The target is a winged helix-turn-helix domain-containing protein from Vibrio.

Target sequence: MLEKNISFIVDEWQFMPNEGQIQFADSCITIDNRLTKLLEFLCLNPGLTHTRDELIEEVWSGSVLTDQVVTQAVFELRKVLKTHSKRTSSYIVTVPKRGYRFDGEVRVEKVELQKPDFLKPALQNPASQKPGQLDVNERQSPPES

Starting antibody Fv, with heavy (HC) and light (LC) chains each numbered sequentially: VH: DVQLQESGPSLVKPSQTLSLTCSVTGDEVFFFGLSWIRKFPGNRLEYMGYVRFLGGAKYNPSLKSRISITRDTSKNQYYLDLNSVTTEDTATYYCANLGQKYWGQGTLVTVSA VL: DIVLTQSPATLSVTPGNSVSLSCRASQSLYNELHWYQQKSHESPRLLIKFATTRVSGIPSRFSGSGSGTDFTLSINSVETEDFGMYFCQQILRTPYTFGGGTKLEIK

The two are predicted to dock like this:
């Protein structure tokens, strides 16, 4: 995981690795740590083709995992993205005889320290209006670092 | 918006180490990896290698014992070191992000006695 | 290393005509190929990614086609600003090799 609280913007959805959450247009999906690490790595390296062995080494620290573990994680992540995003083609492309590639246009955004929801009626405008600067008084445990 | 710029010496003597810096500025500067590519006289392009955002690197095997690509995230800088250069390393050196949409302007390095 | 062979080496064209540039790979790339333009004294400019996807901001007269080992960059109705070098690059596996280039020049 990254030390800083960052998010990835892909088309209409936003991936927040520190929360293990993907915010889509009509849903917010929590994914487990295994899928979070994979999606984070893919978003940090868009357009690069990774072999299964490279994913095992880079995403899961070279744990002795089988190719089946990687294939399953990719399958589950594809399912989440296909089910909830508006894009009709897959974000995770299988490159025959080579591996996997993330085919989304990715922007990285540094997330301000999130404050708990809106316990305070500070008159900050709706979330997007100020550069990640929503008054955030009753937030969850802000990531940071 | 991302901008890349190469800097370093324009002249290096044979057997020395060529050291270049790529400085990255803009909204996404500390969240992507970087490639080094060089263009020889005669318009031949060679992919030298890359370093990922999290520090992993891969090098062209033709250079593997001589090349190092590193980064300093606090300075938003990436570095190329090429050891034991010869006149055949004379080229224009470019840095580019991993998607290769953003390129530096290039810097000509001449290796000559 | 994967070898990319570009042809022709030089292509002379009158503005307004259309051209096609070829890139052949020594092994199958699926769609893992990029096309670049490089004008004199400029950095390469990415035109087409993954064989067929035009990069945002690139004029619609540029298009890419092909897959596997045979790839084509097409320029419909060449404009005077299009003259320069064109390179293909494979991105299937490191080192991400380039072709030798095609020079597009005014007739």
């Amino acid at each position: 995981m990254l030390e800083k609280n960052i998010s990835f913007i892909v088309d209409e959805w936003q991936f927040m690795p520190n929360e293990g959450q993907i915010q889509f247009a009509d849903s917010c999906i929590t994914i487990d740590n295994r899928l979070t690490k994979l999606l984070e790595f893919l978003c940090l390296n868009p357009g690069l083709t990774h072999t299964r062995d490279e994913l095992i080494e880079e995403v899961w620290s070279g744990s002795v995992l089988t190719d089946q573990v990687v294939t399953q994680a990719v399958f589950e992540l594809r399912k989440v993205l296909k089910t909830h995003s508006k894009r009709t083609s897959s974000y995770i492309v299988t490159v025959p005889k080579r591996g996997y590639r993330f085919d989304g246009e990715v922007r990285v955004e540094k997330v301000e320290l999130q404050k708990p929801d809106f316990l305070k009626p500070a008159l900050q405008n709706p979330a997007s209006q100020k550069p990640g600067q929503l008054d955030v008084n009753e937030r969850q445990s802000p990531p940071e670092s | 918006d991302v901008q890349l710029q190469e800097s370093g010496p324009s002249l290096v003597k044979p057997s020395q180490t060529l050291s270049l810096t790529c400085s990255v500025t803009g909204d996404e500067v500390f969240f992507f990896g970087l490639s080094w590519i060089r263009k020889f006289p005669g318009n031949r392009l060679e992919y030298m290698g890359y370093v990922r955002f999290l520090g992993g690197a891969k090098y062209n095997p033709s250079l593997k014992s001589r090349i190092s690509i590193t980064r300093d995230t606090s300075k938003n800088q990436y570095y190329l070191d090429l050891n034991s250069v010869t006149t055949e390393d004379t080229a224009t050196y470019y840095c580019a992000n991993l998607g290769q949409k953003y390129w530096g302007q290039g810097t000509l390095v001449t290796v000559s006695a | 290393d994967i070898v990319l062979t570009q042809s022709p080496a030089t292509l002379s064209v009158t503005p307004g005509n259309s051209v096609s540039l070829s890139c052949r790979a020594s092994q199958s790339l699926y769609n893992e190929l990029h096309w670049y333009q490089q004008k004199s004294h400029e950095s390469p400019r990415l035109l087409i990614k993954f064989a067929t996807t035009r990069v945002s901001g690139i004029p619609s007269r540029f298009s890419g086609s092909g897959s596997g080992t045979d790839f084509t960059l097409s320029i419909n109705s060449v404009e005077t600003e299009d003259f320069g070098m064109y390179f293909c690059q494979q991105i299937l596996r490191t080192p991400y090799t380039f072709g030798g280039g095609t020079k597009l020049e005014i007739k």

All structures and outcomes here are computed predictions, and none has been confirmed by experiment.

## Variant 1: HC 28 and 98

The changes are HC Glu28→Asp + HC Leu98→Val. Glu28 grazes target Arg107 and Val108, while Leu98 rests against target Leu48.

Predicted binding is reduced, so the starting design remains the template. Asp28 stays peripheral and Val98 still meets Leu48, but HC Arg52 switches its salt bridge from target Glu58 to Glu54. The shorter valine may seat the binder differently.

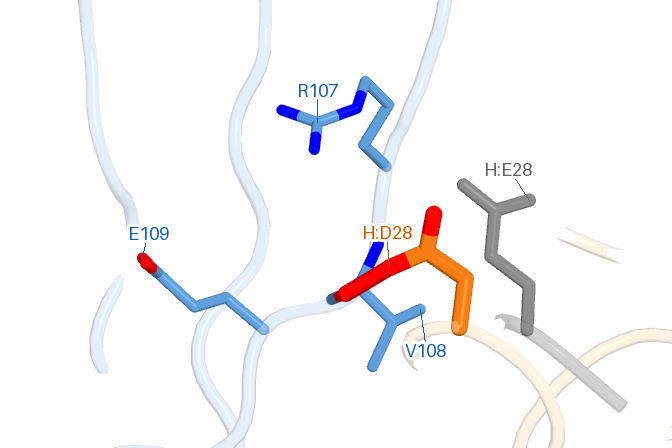
HC Glu28→Asp near target Arg107, Val108 and Glu109, with the old side chain gray, the new one orange and target residues blue. These views use one predicted model apiece and draw its polar contacts as dashes; the text goes by what most predictions agree on, which may be fewer bonds.

## Variant 2: HC 28 and 52

HC Glu28→Asp + HC Arg52→Lys repeats the peripheral change and replaces an arginine that touches target Phe41 and Asn45 and pairs with Glu58.

Predicted binding is essentially unchanged, and the template stays. Lysine keeps the Glu58 salt bridge, so a positive charge may suffice here. Asp28 appears tolerable, which casts suspicion on Val98 in variant 1.

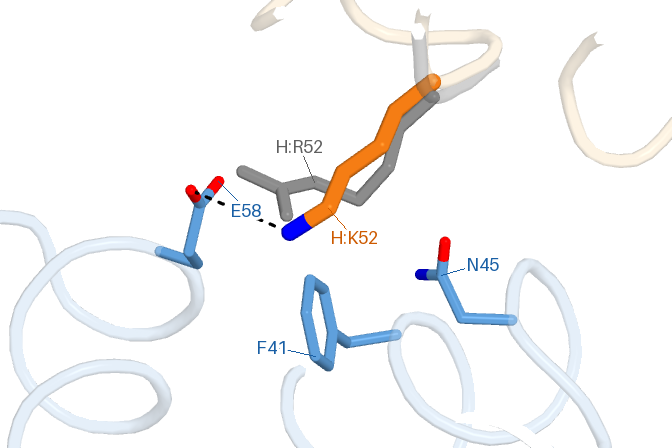
HC Arg52→Lys with target Phe41, Asn45 and Glu58.

## Variant 3: HC 30 and LC 50

HC Phe30→Gly + LC Phe50→Val removes two rings, the first lying against target Lys110, the second against target Gly47 and Arg101.

The predicted effect is neutral, and neither change is kept. Gly30 has no stable contact and Val50 holds only Arg101, suggesting that neither ring is essential.

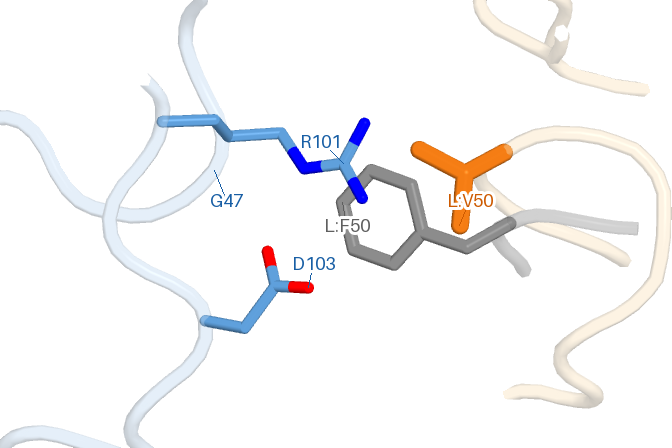
LC Phe50→Val with target Gly47, Arg101 and Asp103.

## Variant 4: HC 30 and 53, LC 50

HC Phe30→Thr + HC Phe53→Ile + LC Phe50→Ile replaces the same two rings and a third that touches target Leu44.

The result is a large predicted loss. No reliable pose emerges, so contacts cannot explain it.

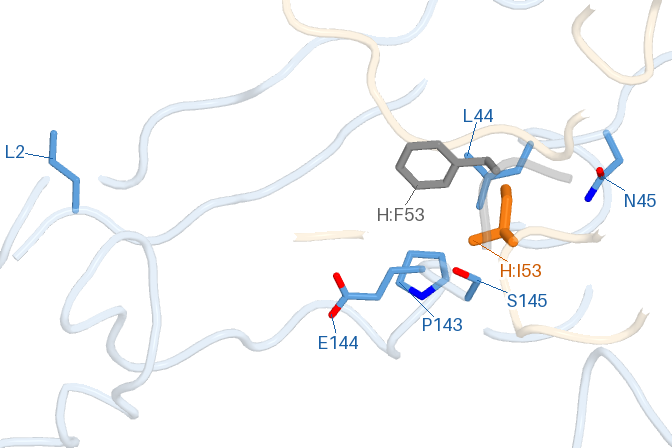
HC Phe53→Ile with target Leu2, Leu44 and Asn45.

## Variant 5: HC 29 and LC 31

Next is HC Val29→Tyr + LC Asn31→Asp. Val29 has no lasting partner, and Asn31 hydrogen-bonds to target Arg101.

This variant is predicted to bind more tightly and becomes the template. Tyr29 takes over target Lys110 from HC Phe30, HC Phe32 reaches target Val108, and Asp31 forms a salt bridge with Arg101. Either tyrosine's longer reach or the new charge pair could be responsible.

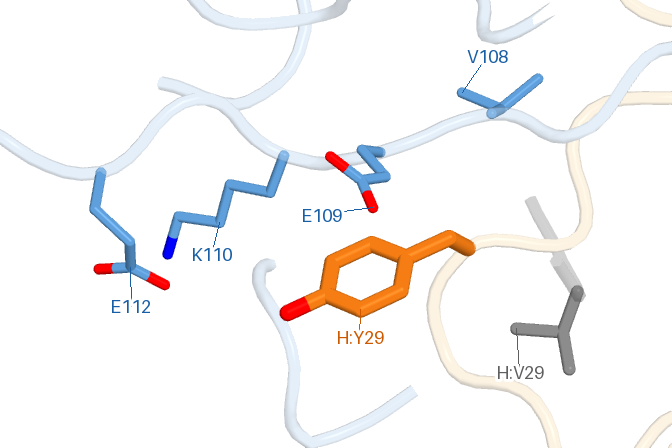
HC Val29→Tyr near target Val108, Glu109 and Lys110, with the old binder overlaid on the new pose.

## Variant 6: HC 33 and 55, LC 92

In HC Gly33→Ala + HC Gly55→Glu + LC Leu92→Tyr, neither glycine has a stable contact. Leu92 lies against target Arg98 and hydrogen-bonds to it through its own backbone.

The variant ranks lower. Tyr92 preserves both interactions and Ala33 adds none, but the pose differs and Glu55 sits against target Glu58. Repulsion between these carboxylates is a plausible cause.

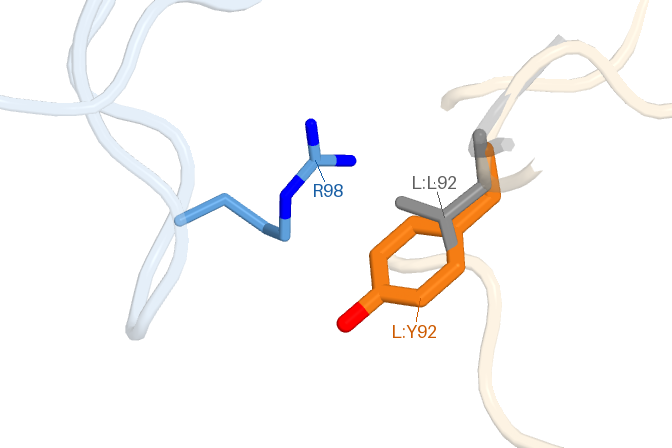
LC Leu92→Tyr beside target Arg98, with the old binder overlaid on the new pose.

## Variant 7: HC 29 and 98

HC Tyr29→Leu + HC Leu98→His alters the ring on target Lys110 and a leucine that now only brushes target Asn45 and Leu48.

The predicted effect is negative. Leu29 keeps Lys110 and His98 meets Leu48, but HC Phe32 leaves target Val108. Either change might cause this loss of hydrophobic packing.

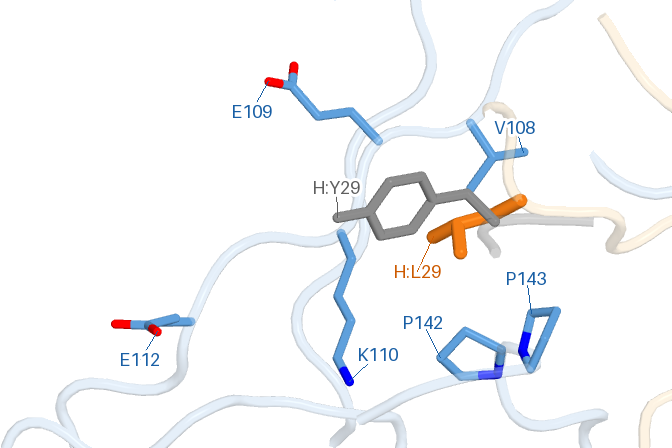
HC Tyr29→Leu near target Val108, Glu109 and Lys110.

## Variant 8: HC 31 and 98

The changes are HC Phe31→His + HC Leu98→Met. Phe31 covers target Leu2, Ile6 and Val108, while Leu98 skims target Asn45 and Leu48.

This design is predicted to bind more weakly. In a different pose, Met98 contacts Leu48 and His31 finds no partner. The more polar histidine may suit that hydrophobic patch poorly, though methionine could also contribute.

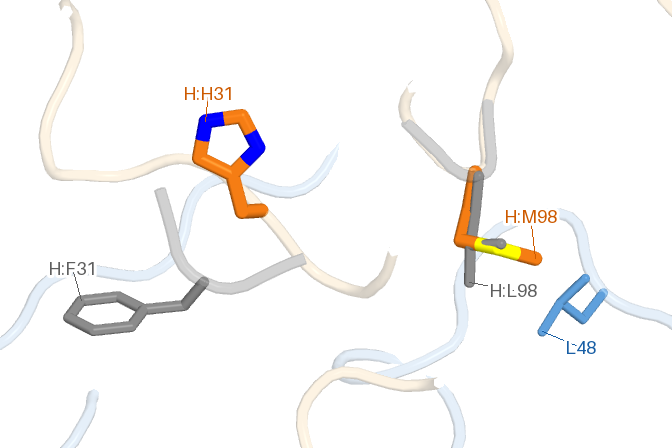
HC Phe31→His + HC Leu98→Met with target Leu48, the old binder overlaid on the new pose.

## Variant 9: HC 29 and 52

HC Tyr29→His + HC Arg52→Ser replaces the partner of target Lys110 and the arginine that touches target Phe41 and pairs with Glu58.

A predicted loss follows. His29 only grazes target Val108 and Lys110, and Ser52 scarcely reaches target Asn45. Both side chains may be too short to maintain the packing, and serine cannot form a salt bridge.

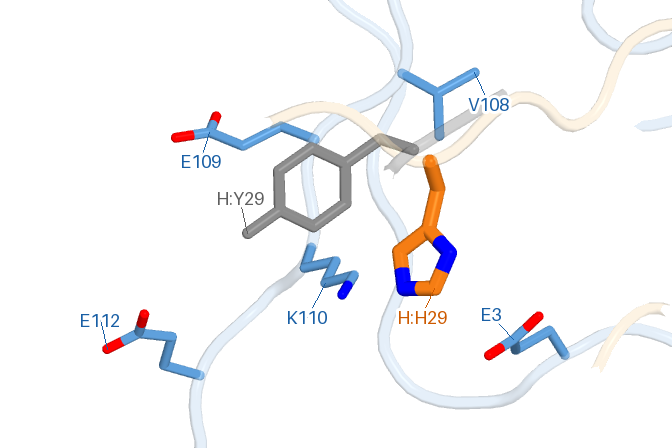
HC Tyr29→His near target Val108, Glu109 and Lys110.

## Variant 10: HC 30 and 99

HC Phe30→Thr + HC Gly99→Gln changes two residues without stable contacts in the template.

Predicted binding is improved, and both changes carry forward. Gln99 lies against target Pro46 and hydrogen-bonds to its backbone, while Thr30 remains unengaged. Glutamine's amide is the likelier contributor, although it is not tested alone.

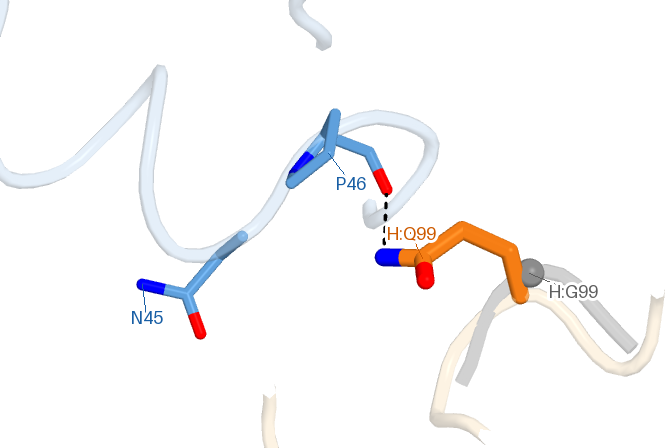
HC Gly99→Gln with target Asn45 and Pro46.

## Variant 11: HC 31, 32 and 54

Consider HC Phe31→Tyr + HC Phe32→Pro + HC Leu54→Phe. Phe31 now lacks a partner, Phe32 covers target Leu44, Pro46, Val106 and Val108, and Leu54 touches Leu44.

The variant ranks about level with the template and is not kept. Pro32 holds the same patch, Tyr31 meets target Arg107, Phe54 adds target Ile6, and HC Thr30 forms a backbone hydrogen bond with Val108. Losing the HC Gln99 bond to Pro46 and the HC Lys58 salt bridge to target Glu54 may offset these additions.

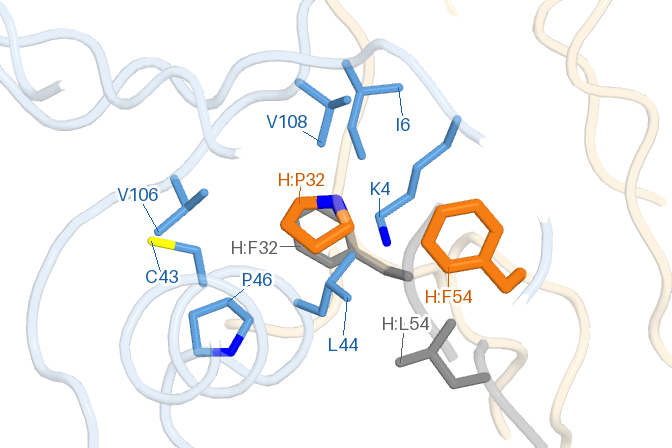
HC Phe32→Pro + HC Leu54→Phe with target Ile6, Leu44, Pro46, Val106 and Val108.

## Variant 12: HC 30, 58 and 98

HC Thr30→Ser + HC Lys58→Glu + HC Leu98→Phe changes an unengaged threonine, the lysine paired with target Glu54, and the leucine on target Leu48.

Predicted binding is greatly reduced. The pose differs, with Phe98 on Leu48 and the other two new residues unengaged. Reversing a charge near an acidic surface may compound the effect of extra bulk at HC 98.

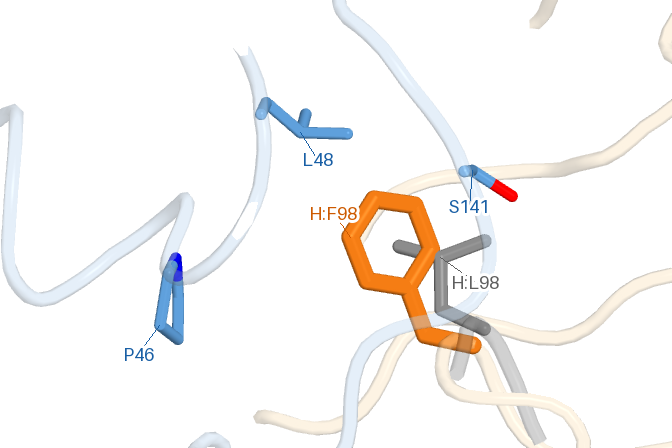
HC Leu98→Phe near target Pro46 and Leu48, with the old binder overlaid on the new pose.

## Variant 13: HC 98 and LC 93

HC Leu98→Phe + LC Arg93→Ile revisits the target Leu48 contact and removes a positive charge lying against target Arg98.

The variant ranks lower. Ile93 keeps its contact without the repulsion, and Phe98 meets Leu48. However, HC Phe32 leaves target Leu44 and Pro46, and HC Gln99 loses its Pro46 hydrogen bond, suggesting that the new ring displaces its neighbours.

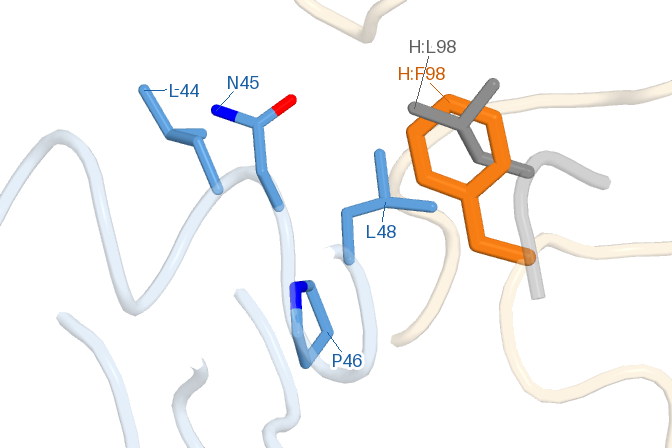
HC Leu98→Phe with target Leu44, Asn45, Pro46 and Leu48.

## Variant 14: HC 32, 53 and 54

In HC Phe32→Pro + HC Phe53→Leu + HC Leu54→Asp, all three old residues touch target Leu44, and Phe32 also covers target Pro46, Val106 and Val108.

A predicted gain makes this the template. Pro32 retains its patch, Leu53 moves to Val108, and Asp54 touches target Leu2 and Leu44. HC Tyr29 gains target Ile9 and Glu109, and HC Thr30 bonds backbone to backbone with Val108. Variant 11 shares the proline and these Tyr29 and Thr30 contacts, so the advantage may lie in the different residues at HC 31, 53 or 54.

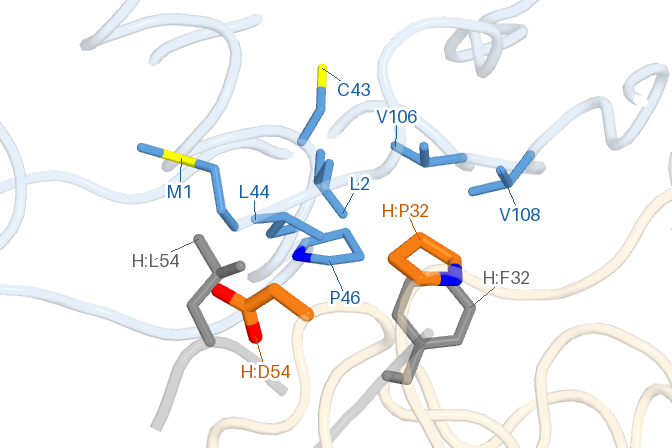
HC Phe32→Pro + HC Leu54→Asp with target Leu2, Leu44, Pro46, Val106 and Val108.

## Variant 15: HC 26 and LC 50

HC Gly26→Ser + LC Phe50→Gln replaces an unengaged glycine and the ring on target Gly47, Arg101 and Asp103.

The predicted effect is negligible, and the template stays. The Ser26 backbone hydrogen-bonds to target Lys110, while Gln50 keeps only Arg101. As in variant 3, the ring seems replaceable.

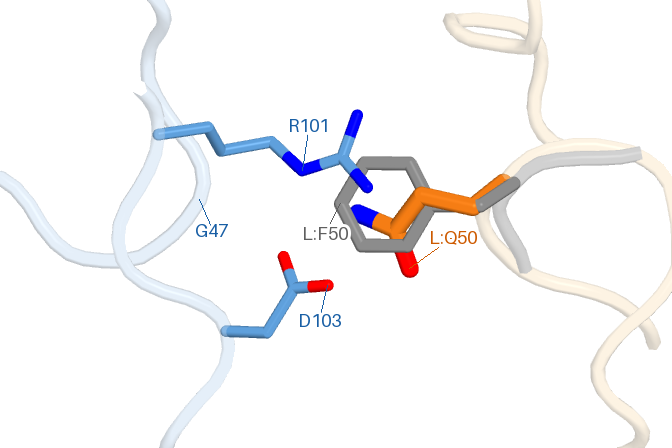
LC Phe50→Gln with target Gly47, Arg101 and Asp103.

## Variant 16: LC 31 and 56

The changes are LC Asp31→Ser + LC Ser56→Arg. Asp31 pairs with target Arg101, and Ser56 has no stable contact.

Predicted binding is about the same, and neither change is kept. Neither new residue engages the target. The Asp31 salt bridge thus seems dispensable, perhaps because LC Glu32 also pairs with Arg101. This points toward HC Tyr29 as the main contributor in variant 5.

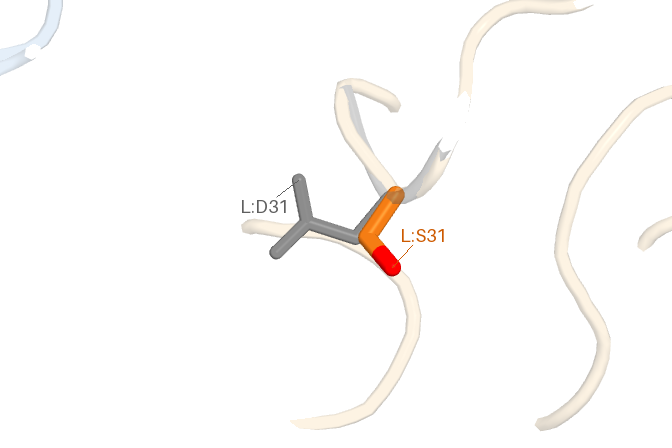
LC Asp31→Ser, with the old binder overlaid on the new pose and no target residue near enough to draw.

## The resulting design

Variant 14 is the overall best and is predicted to bind much more tightly than the start. It carries HC Val29→Tyr + HC Phe30→Thr + HC Phe32→Pro + HC Phe53→Leu + HC Leu54→Asp + HC Gly99→Gln + LC Asn31→Asp.

Final sequence: VH: DVQLQESGPSLVKPSQTLSLTCSVTGDEYTFPGLSWIRKFPGNRLEYMGYVRLDGGAKYNPSLKSRISITRDTSKNQYYLDLNSVTTEDTATYYCANLQQKYWGQGTLVTVSA VL: DIVLTQSPATLSVTPGNSVSLSCRASQSLYDELHWYQQKSHESPRLLIKFATTRVSGIPSRFSGSGSGTDFTLSINSVETEDFGMYFCQQILRTPYTFGGGTKLEIK

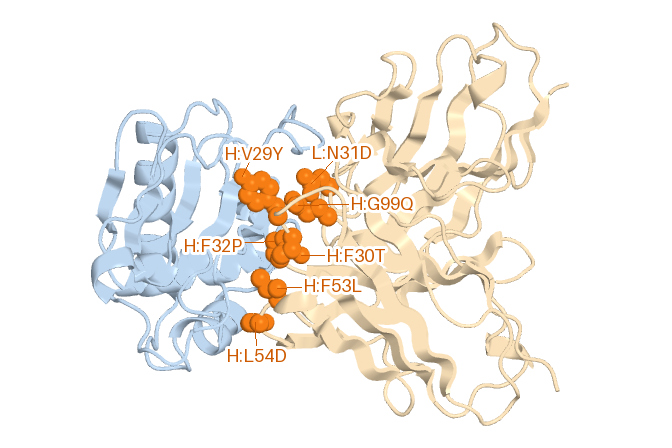
The final complex, with the target pale blue, the binder pale orange and side chains that differ from the start as orange spheres.

The predictions favor a heavy chain that follows the target's Arg107–Glu109 strand and covers the hydrophobic patch around Leu44 and Val108. This involves tyrosine at HC 29, a backbone hydrogen bond from HC 30, and nonpolar residues at HC 32 and 53. Glutamine suits HC 99, where it ends up bonding to the backbone of target Gly104 and Val106, while HC Lys101 pairs with target Glu105. A long basic side chain appears to suit HC 52.

On the light chain, LC Tyr30 covers target Val95 and Pro96, and acidic LC Glu32 pairs with target Arg101, while LC 31 and 50 tolerate some substitution.

The predictions disfavor glutamate at HC 55 or 58, near target Glu58 and Glu54, and histidine at HC 29 or 31. Every variant replacing HC Leu98 also ranks lower. Because changes always come in groups, each of these preferences remains an inference.